A phenylalanine juts from one helix of HypA, a bulky aromatic ring with small alanines and acidic glutamates for neighbors. That helix was the center of the site for a 78-residue minibinder aimed at this hydrogenase maturation factor, from an unclassified member of candidate division Zixibacteria. Every structure and every effect on binding described here was computed, and none was measured.

The target sequence: MLTGGKMEPVMHELRVATEIMEIVRQEMIRRKLTGIKEVGVRLGALSGFDAEALAFSFEAAVVDTALDGARLKIEQVPVKGKCRSCGRDFEVNEFVFICPHCGSGEMDMTQGEELDITYLVEDKP

The starting binder: QKIIDAYEEEEAEEKLFMGLELIEVRRERSGKLSKSSVRRLKRIFDRYIRRLREKGYDPDFIERVSDRVDEIIEELLR

This is the structural model for those sequences.
Amino acid sequence: MLTGGKMEPVMHELRVATEIMEIVRQEMIRRKLTGIKEVGVRLGALSGFDAEALAFSFEAAVVDTALDGARLKIEQVPVKGKCRSCGRDFEVNEFVFICPHCGSGEMDMTQGEELDITYLVEDKP
Amino acid sequence: QKIIDAYEEEEAEEKLFMGLELIEVRRERSGKLSKSSVRRLKRIFDRYIRRLREKGYDPDFIERVSDRVDEIIEELLR
Repeated sequence: MLTGGKMEPVMHELRVATEIMEIVRQEMIRRKLTGIKEVGVRLGALSGFDAEALAFSFEAAVVDTALDGARLKIEQVPVKGKCRSCGRDFEVNEFVFICPHCGSGEMDMTQGEELDITYLVEDKP
Repeated sequence: QKIIDAYEEEEAEEKLFMGLELIEVRRERSGKLSKSSVRRLKRIFDRYIRRLREKGYDPDFIERVSDRVDEIIEELLR
């Protein structure tokens, strides 16, 4: 179950969408691309960002820019850990960082914090 | 669980309206958006609202958010 804690994610999604736009814009200049159809992003569940909100924010933000029409394609990456006590891998749900196999709170997080641009698809005329 | 749902609705509303405000700031810097761009923005926001309904958000909340989007779209067309 998600905690009732409220992150400040609204400002961060808009800021991240703007940062993604800038990174892609610089790459377009470097590679002399004139349009982008799709931007691939890996988004970890612990990143603090909601994938639908980020994709929505990006799509709205690029209207009437050089990236007009570009969409994010987001791969959501679940939180996974490896228990230090029993050695088993498990998926962390609802931010409960306890091994479901042995009850230990000693774990190494193996994924879930990603925020990476992974590919671009050029929008060729 | 009701308290958690209320937080989620408030967060979704905040994300929507901050996105709309960013678009208004850009309009002021770049001049009036074309009708086709405004229509595309409306489709984008309507799609997001539909996703919120699919997630089970309260119909009164959905109506309030939709009304706010319509108000902003009218302002962008002015």

The binder began with two helices against the site. From the first, Leu16 touched the target's Phe56, Lys15 paired with its Glu13, and Arg26 hydrogen-bonded to the backbone of its Val63. From the second, Ile44, Phe45 and Tyr48 gathered around Phe56, while Arg40, Arg47, Arg51 and Lys55 formed salt bridges with target acids. Each variant carried one edit to the binder and was compared with the reference, the best design up to that point.

With Y48F, predicted affinity fell. Tyr48, on the binder's second helix, had rested against the target's Glu52, Ala53 and Phe56, and the variant could not be placed on the target with confidence. Only a hydroxyl was removed, so the ring's polar tip may matter beside Glu52, although no hydrogen bond was seen there.

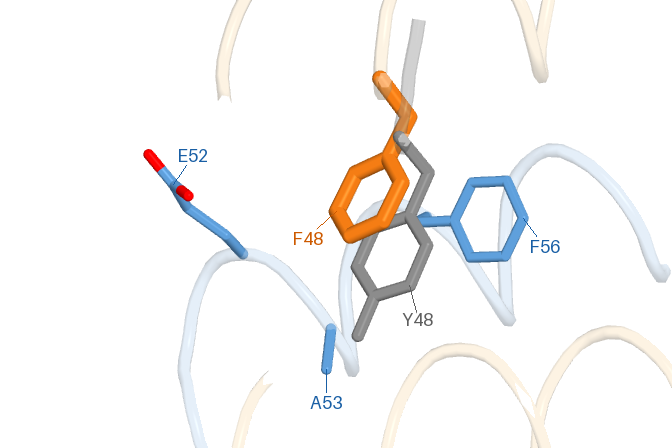
Y48F beside the target's Glu52, Ala53 and Phe56, with the old side chain in gray, the new one in orange and target residues in blue. Only one of the repeated predictions is pictured each time, with dashes for its possible hydrogen bonds; some don't hold up in repeat predictions, and the text doesn't count them.

E8V left predicted affinity about level. The binder shifted on the target, but neither glutamate nor valine at this spot on the first helix made a lasting contact. The starting design remained the reference.

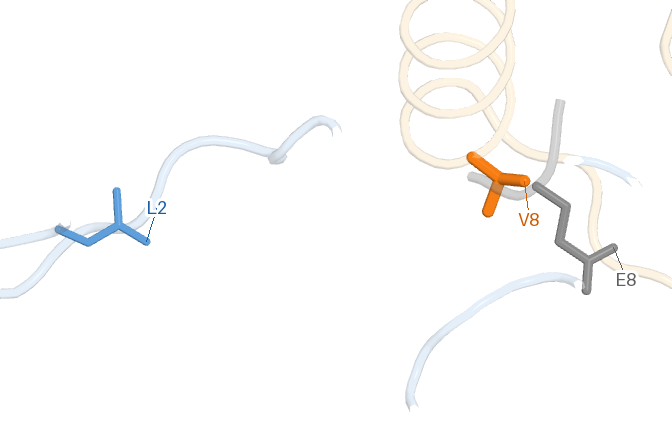
E8V, shown with the target's Leu2.

Predicted affinity dropped with R47Y. On the binder's second helix, Arg47 had formed a salt bridge with the target's Glu59, despite lying near the like charge of the target's Arg71. Tyrosine left the binding pose uncertain. A neutral ring cannot replace that charge pairing, which probably outweighed any repulsion from Arg71.

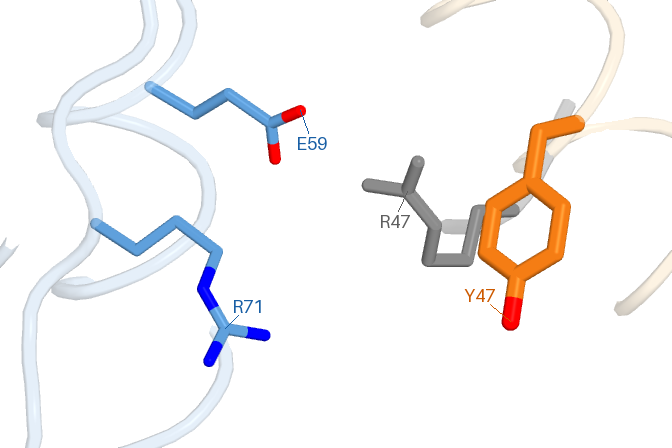
R47Y with the target's Glu59 and Arg71.

L16I raised predicted affinity and became the reference. Leucine on the binder's first helix had leaned on the target's Phe56, whereas isoleucine only grazed it, and farther along the binder's Leu22 picked up the target's Ala61. Branching closer to the backbone may have let the helix settle differently, but the contacts do not clearly explain the gain.

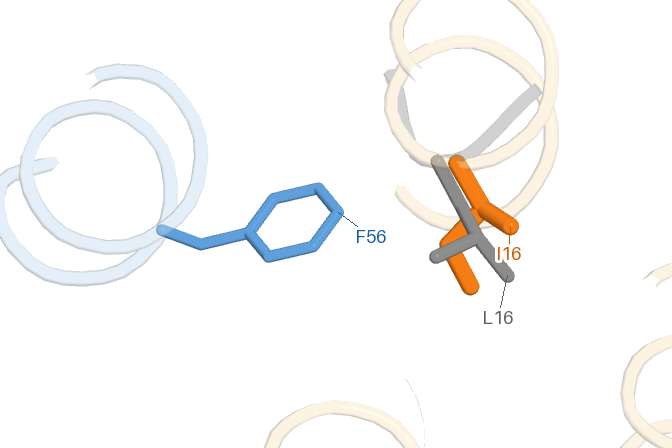
L16I next to the target's Phe56.

G19A brought a large rise in predicted affinity. Gly19, also on the binder's first helix, had made no consistent contact, while alanine's methyl group sat against the target's Phe56. The binder's Ile16 now pressed on that ring too, and its Phe45 reached the target's Ala60. In exchange, the binder's Met18 lost the target's Val10, Leu41 lost Ala60, and Arg26 lost its hydrogen bond to Val63.

The methyl plausibly filled a small gap beside the ring, and alanine also favors a helix much more than glycine does. Both effects may have contributed. The edit joined L16I in the reference.

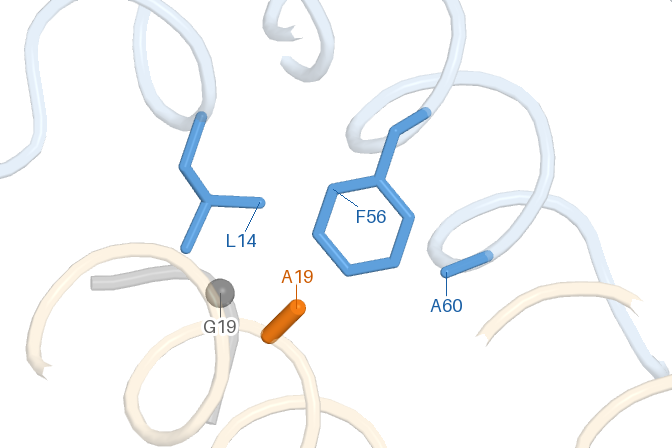
G19A among the target's Leu14, Phe56 and Ala60.

With L41D, predicted affinity fell steeply. Leu41 on the binder's second helix had covered the target's Val63, and with aspartate no reliable pose emerged. The likely cost was trading a hydrophobic contact for a charge that would have to shed water against a nonpolar surface.

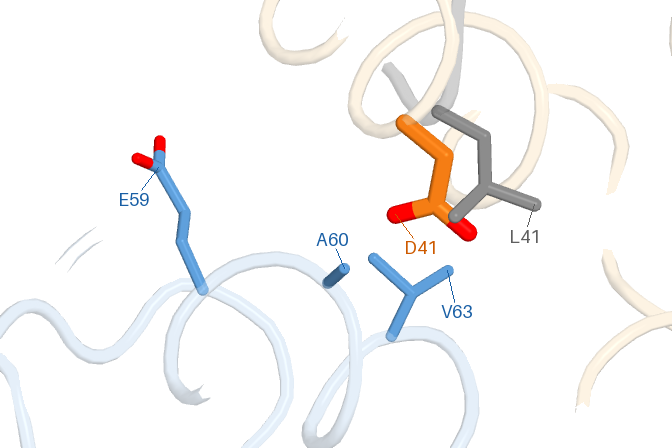
L41D laid onto the earlier design's pose, with the target's Glu59, Ala60 and Val63.

R26F lowered predicted affinity. In the reference, Arg26 on the binder's first helix hydrogen-bonded to the backbone of the target's Ala61. Phenylalanine lay against the target's Ala60 instead, and the binder moved. Its Lys15 left the target's Glu13 for Asp50, its Met18 traded Met11 for Glu13 and Phe56, and its Ile16 came off Phe56. The new packing apparently could not make up for a hydrogen bond that had helped hold the helix in place.

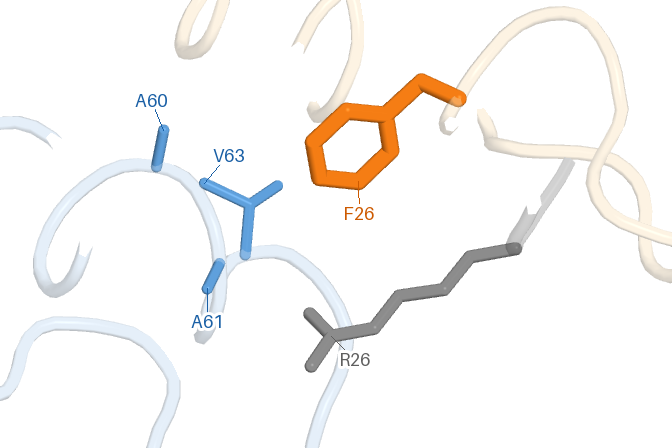
R26F with the target's Ala60, Ala61 and Val63, the old binder laid onto the new pose.

R26I, at the same position, sent predicted affinity sharply down. The bond to the target's Ala61 vanished and the pose moved again, with isoleucine landing on the target's Phe56 and the binder's Ile16 losing that ring. Neither nonpolar replacement can donate a side-chain hydrogen bond, which suggests a shared cause. Arg26 stayed.

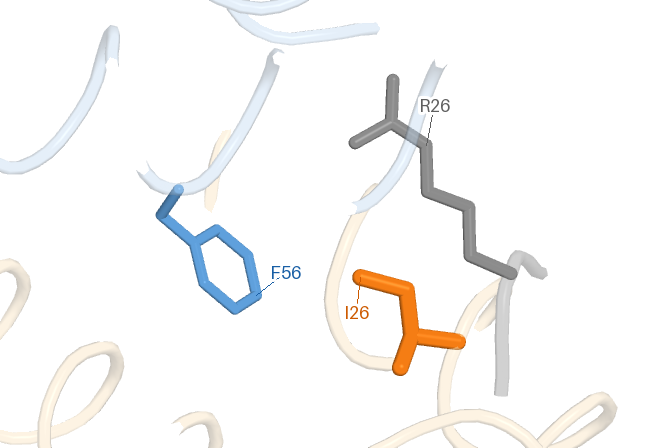
R26I with the target's Phe56, the old binder laid onto the new pose.

Predicted affinity held steady with R47K. Lysine made the same salt bridge to the target's Glu59 that arginine had. Set beside the tyrosine result, this suggests that the position needed a positive charge on a flexible arm, and either residue could supply it. The reference kept arginine.

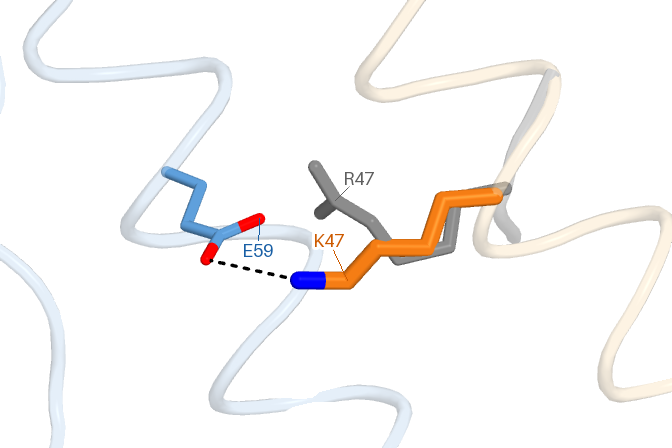
R47K facing the target's Glu59.

For K15T, predicted affinity rose. Lys15 on the binder's first helix had formed a salt bridge with the target's Glu13, and the shorter threonine tucked against the target's Ala53 and Phe56. Nearby contacts rearranged: the binder's Glu14 moved from the target's Val10 to His12, its Met18 moved from Met11 to His12 and Leu14, and its Ile16 let go of Phe56.

An exposed salt bridge is often worth little, because water competes for both charges, and a snug fit beside the ring seems to have been worth more. The reference now carried K15T, L16I and G19A.

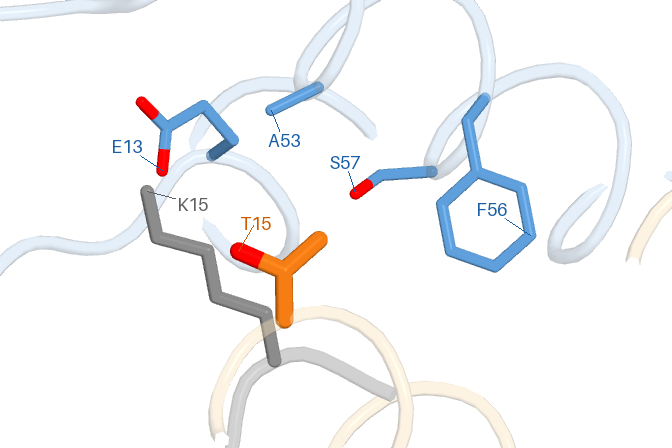
K15T with the target's Glu13, Ala53, Phe56 and Ser57.

M18D made no real difference to predicted affinity. Met18 on the binder's first helix had lain against the target's His12 and Leu14. Aspartate still touched Leu14 and formed a hydrogen bond to His12, perhaps offsetting the lost hydrophobic surface. Unlike the aspartate at position 41, this one had a polar partner at hand. The edit was not kept.

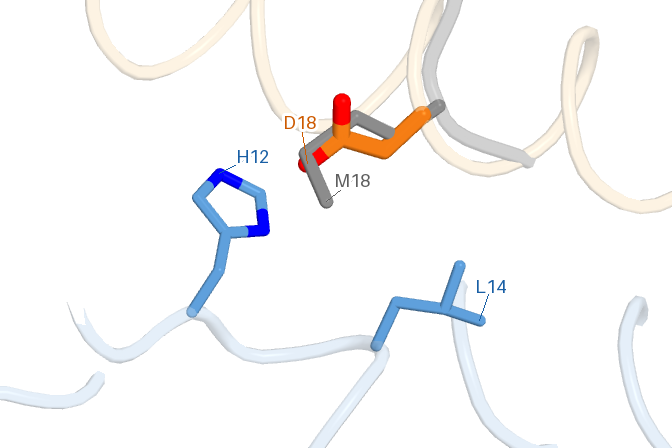
M18D beside the target's His12 and Leu14.

With R50E, predicted affinity stayed much the same, and so the reference stood. The edit reversed a charge on the binder's second helix, but neither side chain engaged the target consistently.

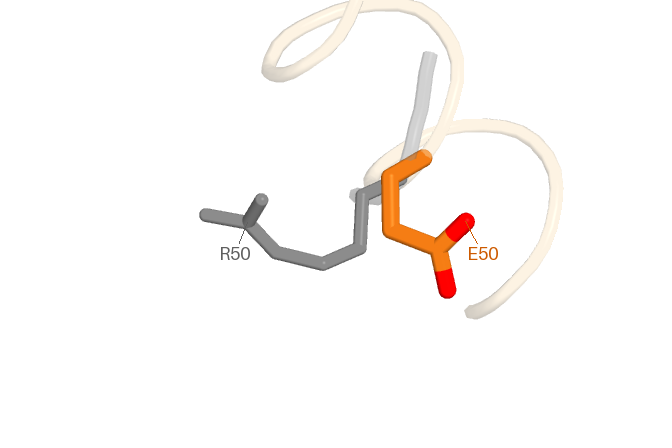
R50E, with no target residue close enough to draw.

Y48W produced a fall in predicted affinity. Tryptophan kept the tyrosine's contacts with the target's Ala53 and Phe56 but lost Glu52. On the binder's other helix, Thr15 came away from Ala53 and Ala19 from Phe56, as though the larger ring had crowded them out. Both replacements tried here lacked tyrosine's hydroxyl, so its size and its polar tip may each have counted.

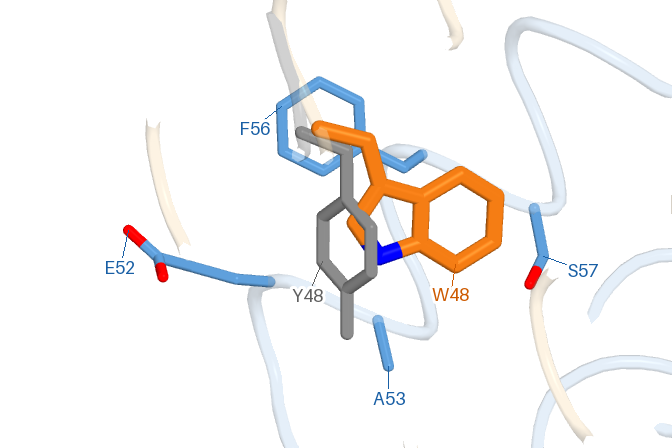
Y48W with the target's Glu52, Ala53, Phe56 and Ser57.

Predicted affinity plunged with I44F. Ile44 on the binder's second helix had nestled among the target's Phe56, Glu59 and Ala60, and the phenylalanine variant found no dependable placement. Both side chains are hydrophobic, so shape was the probable problem: a long, rigid ring may not fit where a compact branched group did.

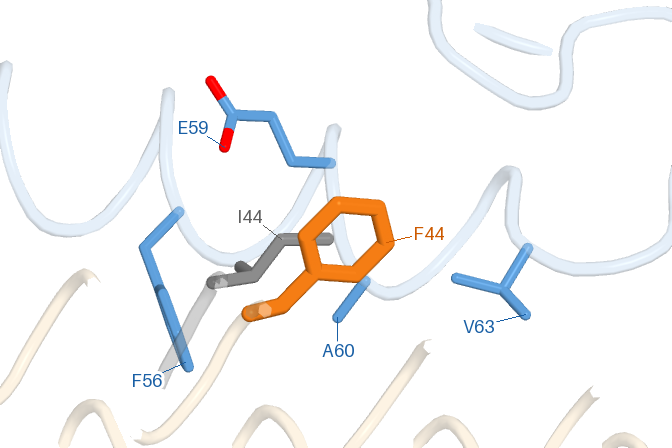
I44F among the target's Phe56, Glu59, Ala60 and Val63.

I3P left predicted affinity essentially unchanged and was not adopted. The position lay in a loop at the start of the binder, where neither residue held a contact with the target and proline had no helix to interrupt.

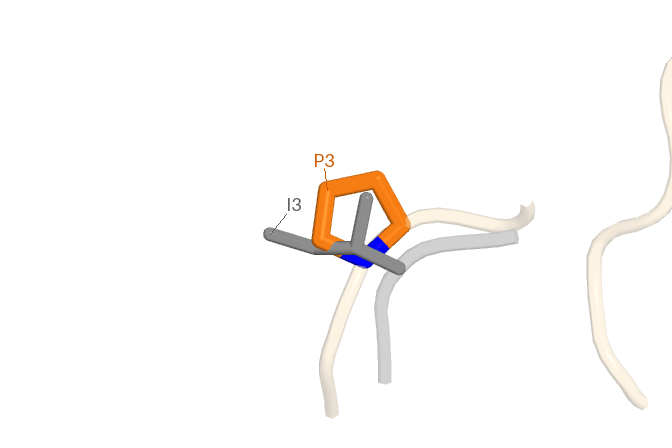
I3P, with no target residue near enough to appear.

S34P had little effect on predicted affinity. Ser34, in the loop between the binder's first two helices, had no regular partner. Proline touched the target's Asp64, but the binder's Ser37 lost its hydrogen bond to that same residue. The gain and loss may have canceled, and serine remained.

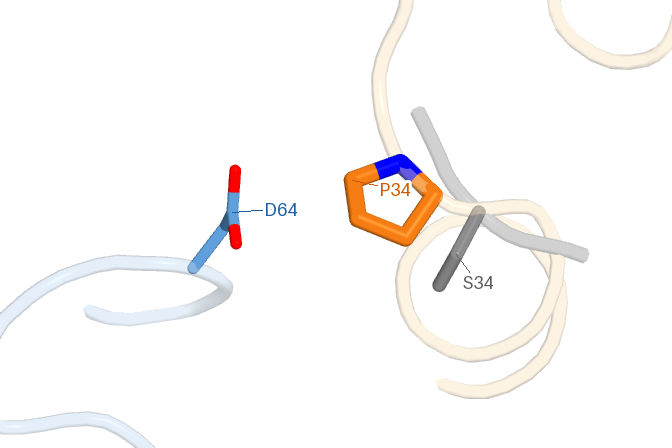
S34P beside the target's Asp64.

Predicted affinity was similarly flat for S30A, which was also left out. Neither serine nor alanine, late in the binder's first helix, made steady contact with the target. The methyl at position 19 had met an aromatic ring, whereas this one had nothing on the target to rest against.

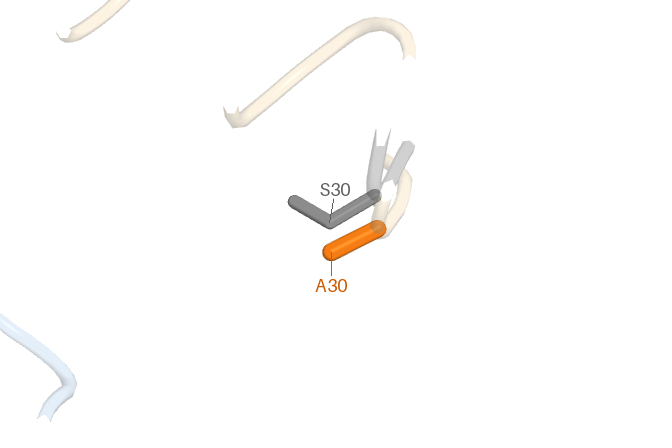
S30A, with no target residue within drawing range.

With L22F, predicted affinity neither rose nor fell appreciably. Phenylalanine on the binder's first helix kept leucine's contacts with the target's Leu14 and Ala61 and added its Thr18. The binder's Arg26 regained a hydrogen bond to the Val63 backbone, its Phe45 met Ala60, and its Arg47 moved clear of the target's Arg71. There was evidently room for a ring, though these favorable-looking contacts do not explain the flat result. Leucine stayed.

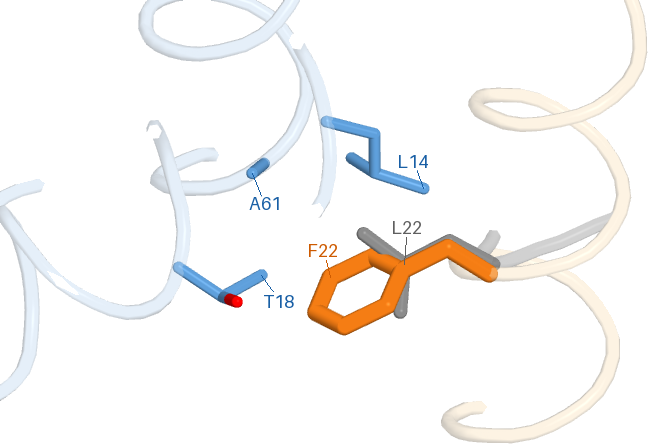
L22F with the target's Leu14, Thr18 and Ala61.

R26I, tried on the reference that now included K15T, cut predicted affinity heavily. The binder's Arg26 had still been bonded to the backbone of the target's Ala61, and with isoleucine the pose could no longer be predicted confidently. The better fit around position 15 had apparently not made that anchor dispensable.

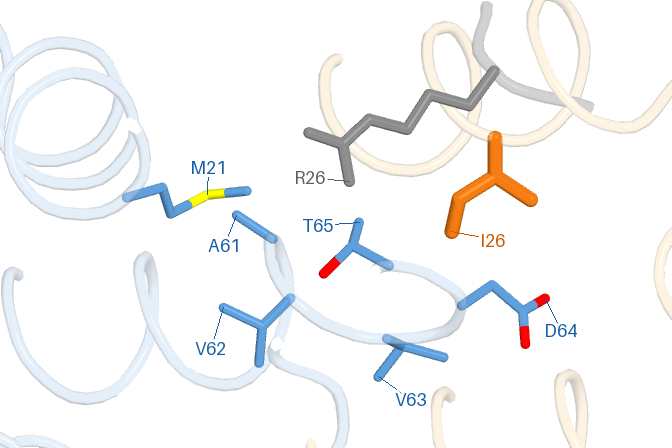
R26I laid onto the earlier design's pose, with the target's Met21, Ala61, Val62, Val63, Asp64 and Thr65.

The best design overall combined K15T, L16I and G19A, all on the first helix. Its predicted affinity was far above that of the starting binder, and its interface was modelled with confidence.

The final sequence: QKIIDAYEEEEAEETIFMALELIEVRRERSGKLSKSSVRRLKRIFDRYIRRLREKGYDPDFIERVSDRVDEIIEELLR

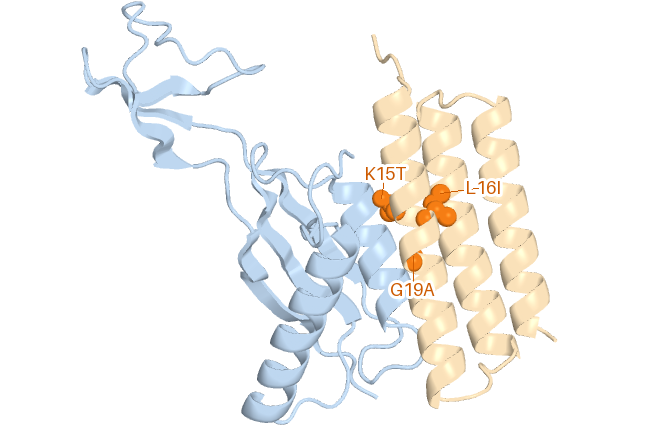
The final complex, with the target in pale blue, the binder in pale orange and the side chains that differ from the start as orange spheres.

For this target, the predictions favor a close fit around Phe56. The binder's first helix did best with small side chains against the ring, threonine at 15 and alanine at 19, along with isoleucine at 16 for less obvious reasons. The second helix supplied the larger ones: compact Ile44, Phe45 (never varied) and specifically tyrosine at 48, with hydrophobic Leu41 covering the target's Ala60 and Val63.

Around that core, the predictions favor arginine at binder position 26, hydrogen-bonded to the target backbone near Ala61, and arginine or lysine at 47 opposite the target's Glu59. The salt bridges from the binder's Arg40 to Asp68 and Lys55 to Glu52 persisted but were not tested. Binder positions 18 and 22 tolerated different chemistry, and edits at 3, 8, 30, 34 and 50 changed little. The things to avoid, by these predictions, are a bulky ring at 44, an acid at 41, a nonpolar residue at 26, loss of the positive charge at 47, and even a close aromatic substitute for Tyr48.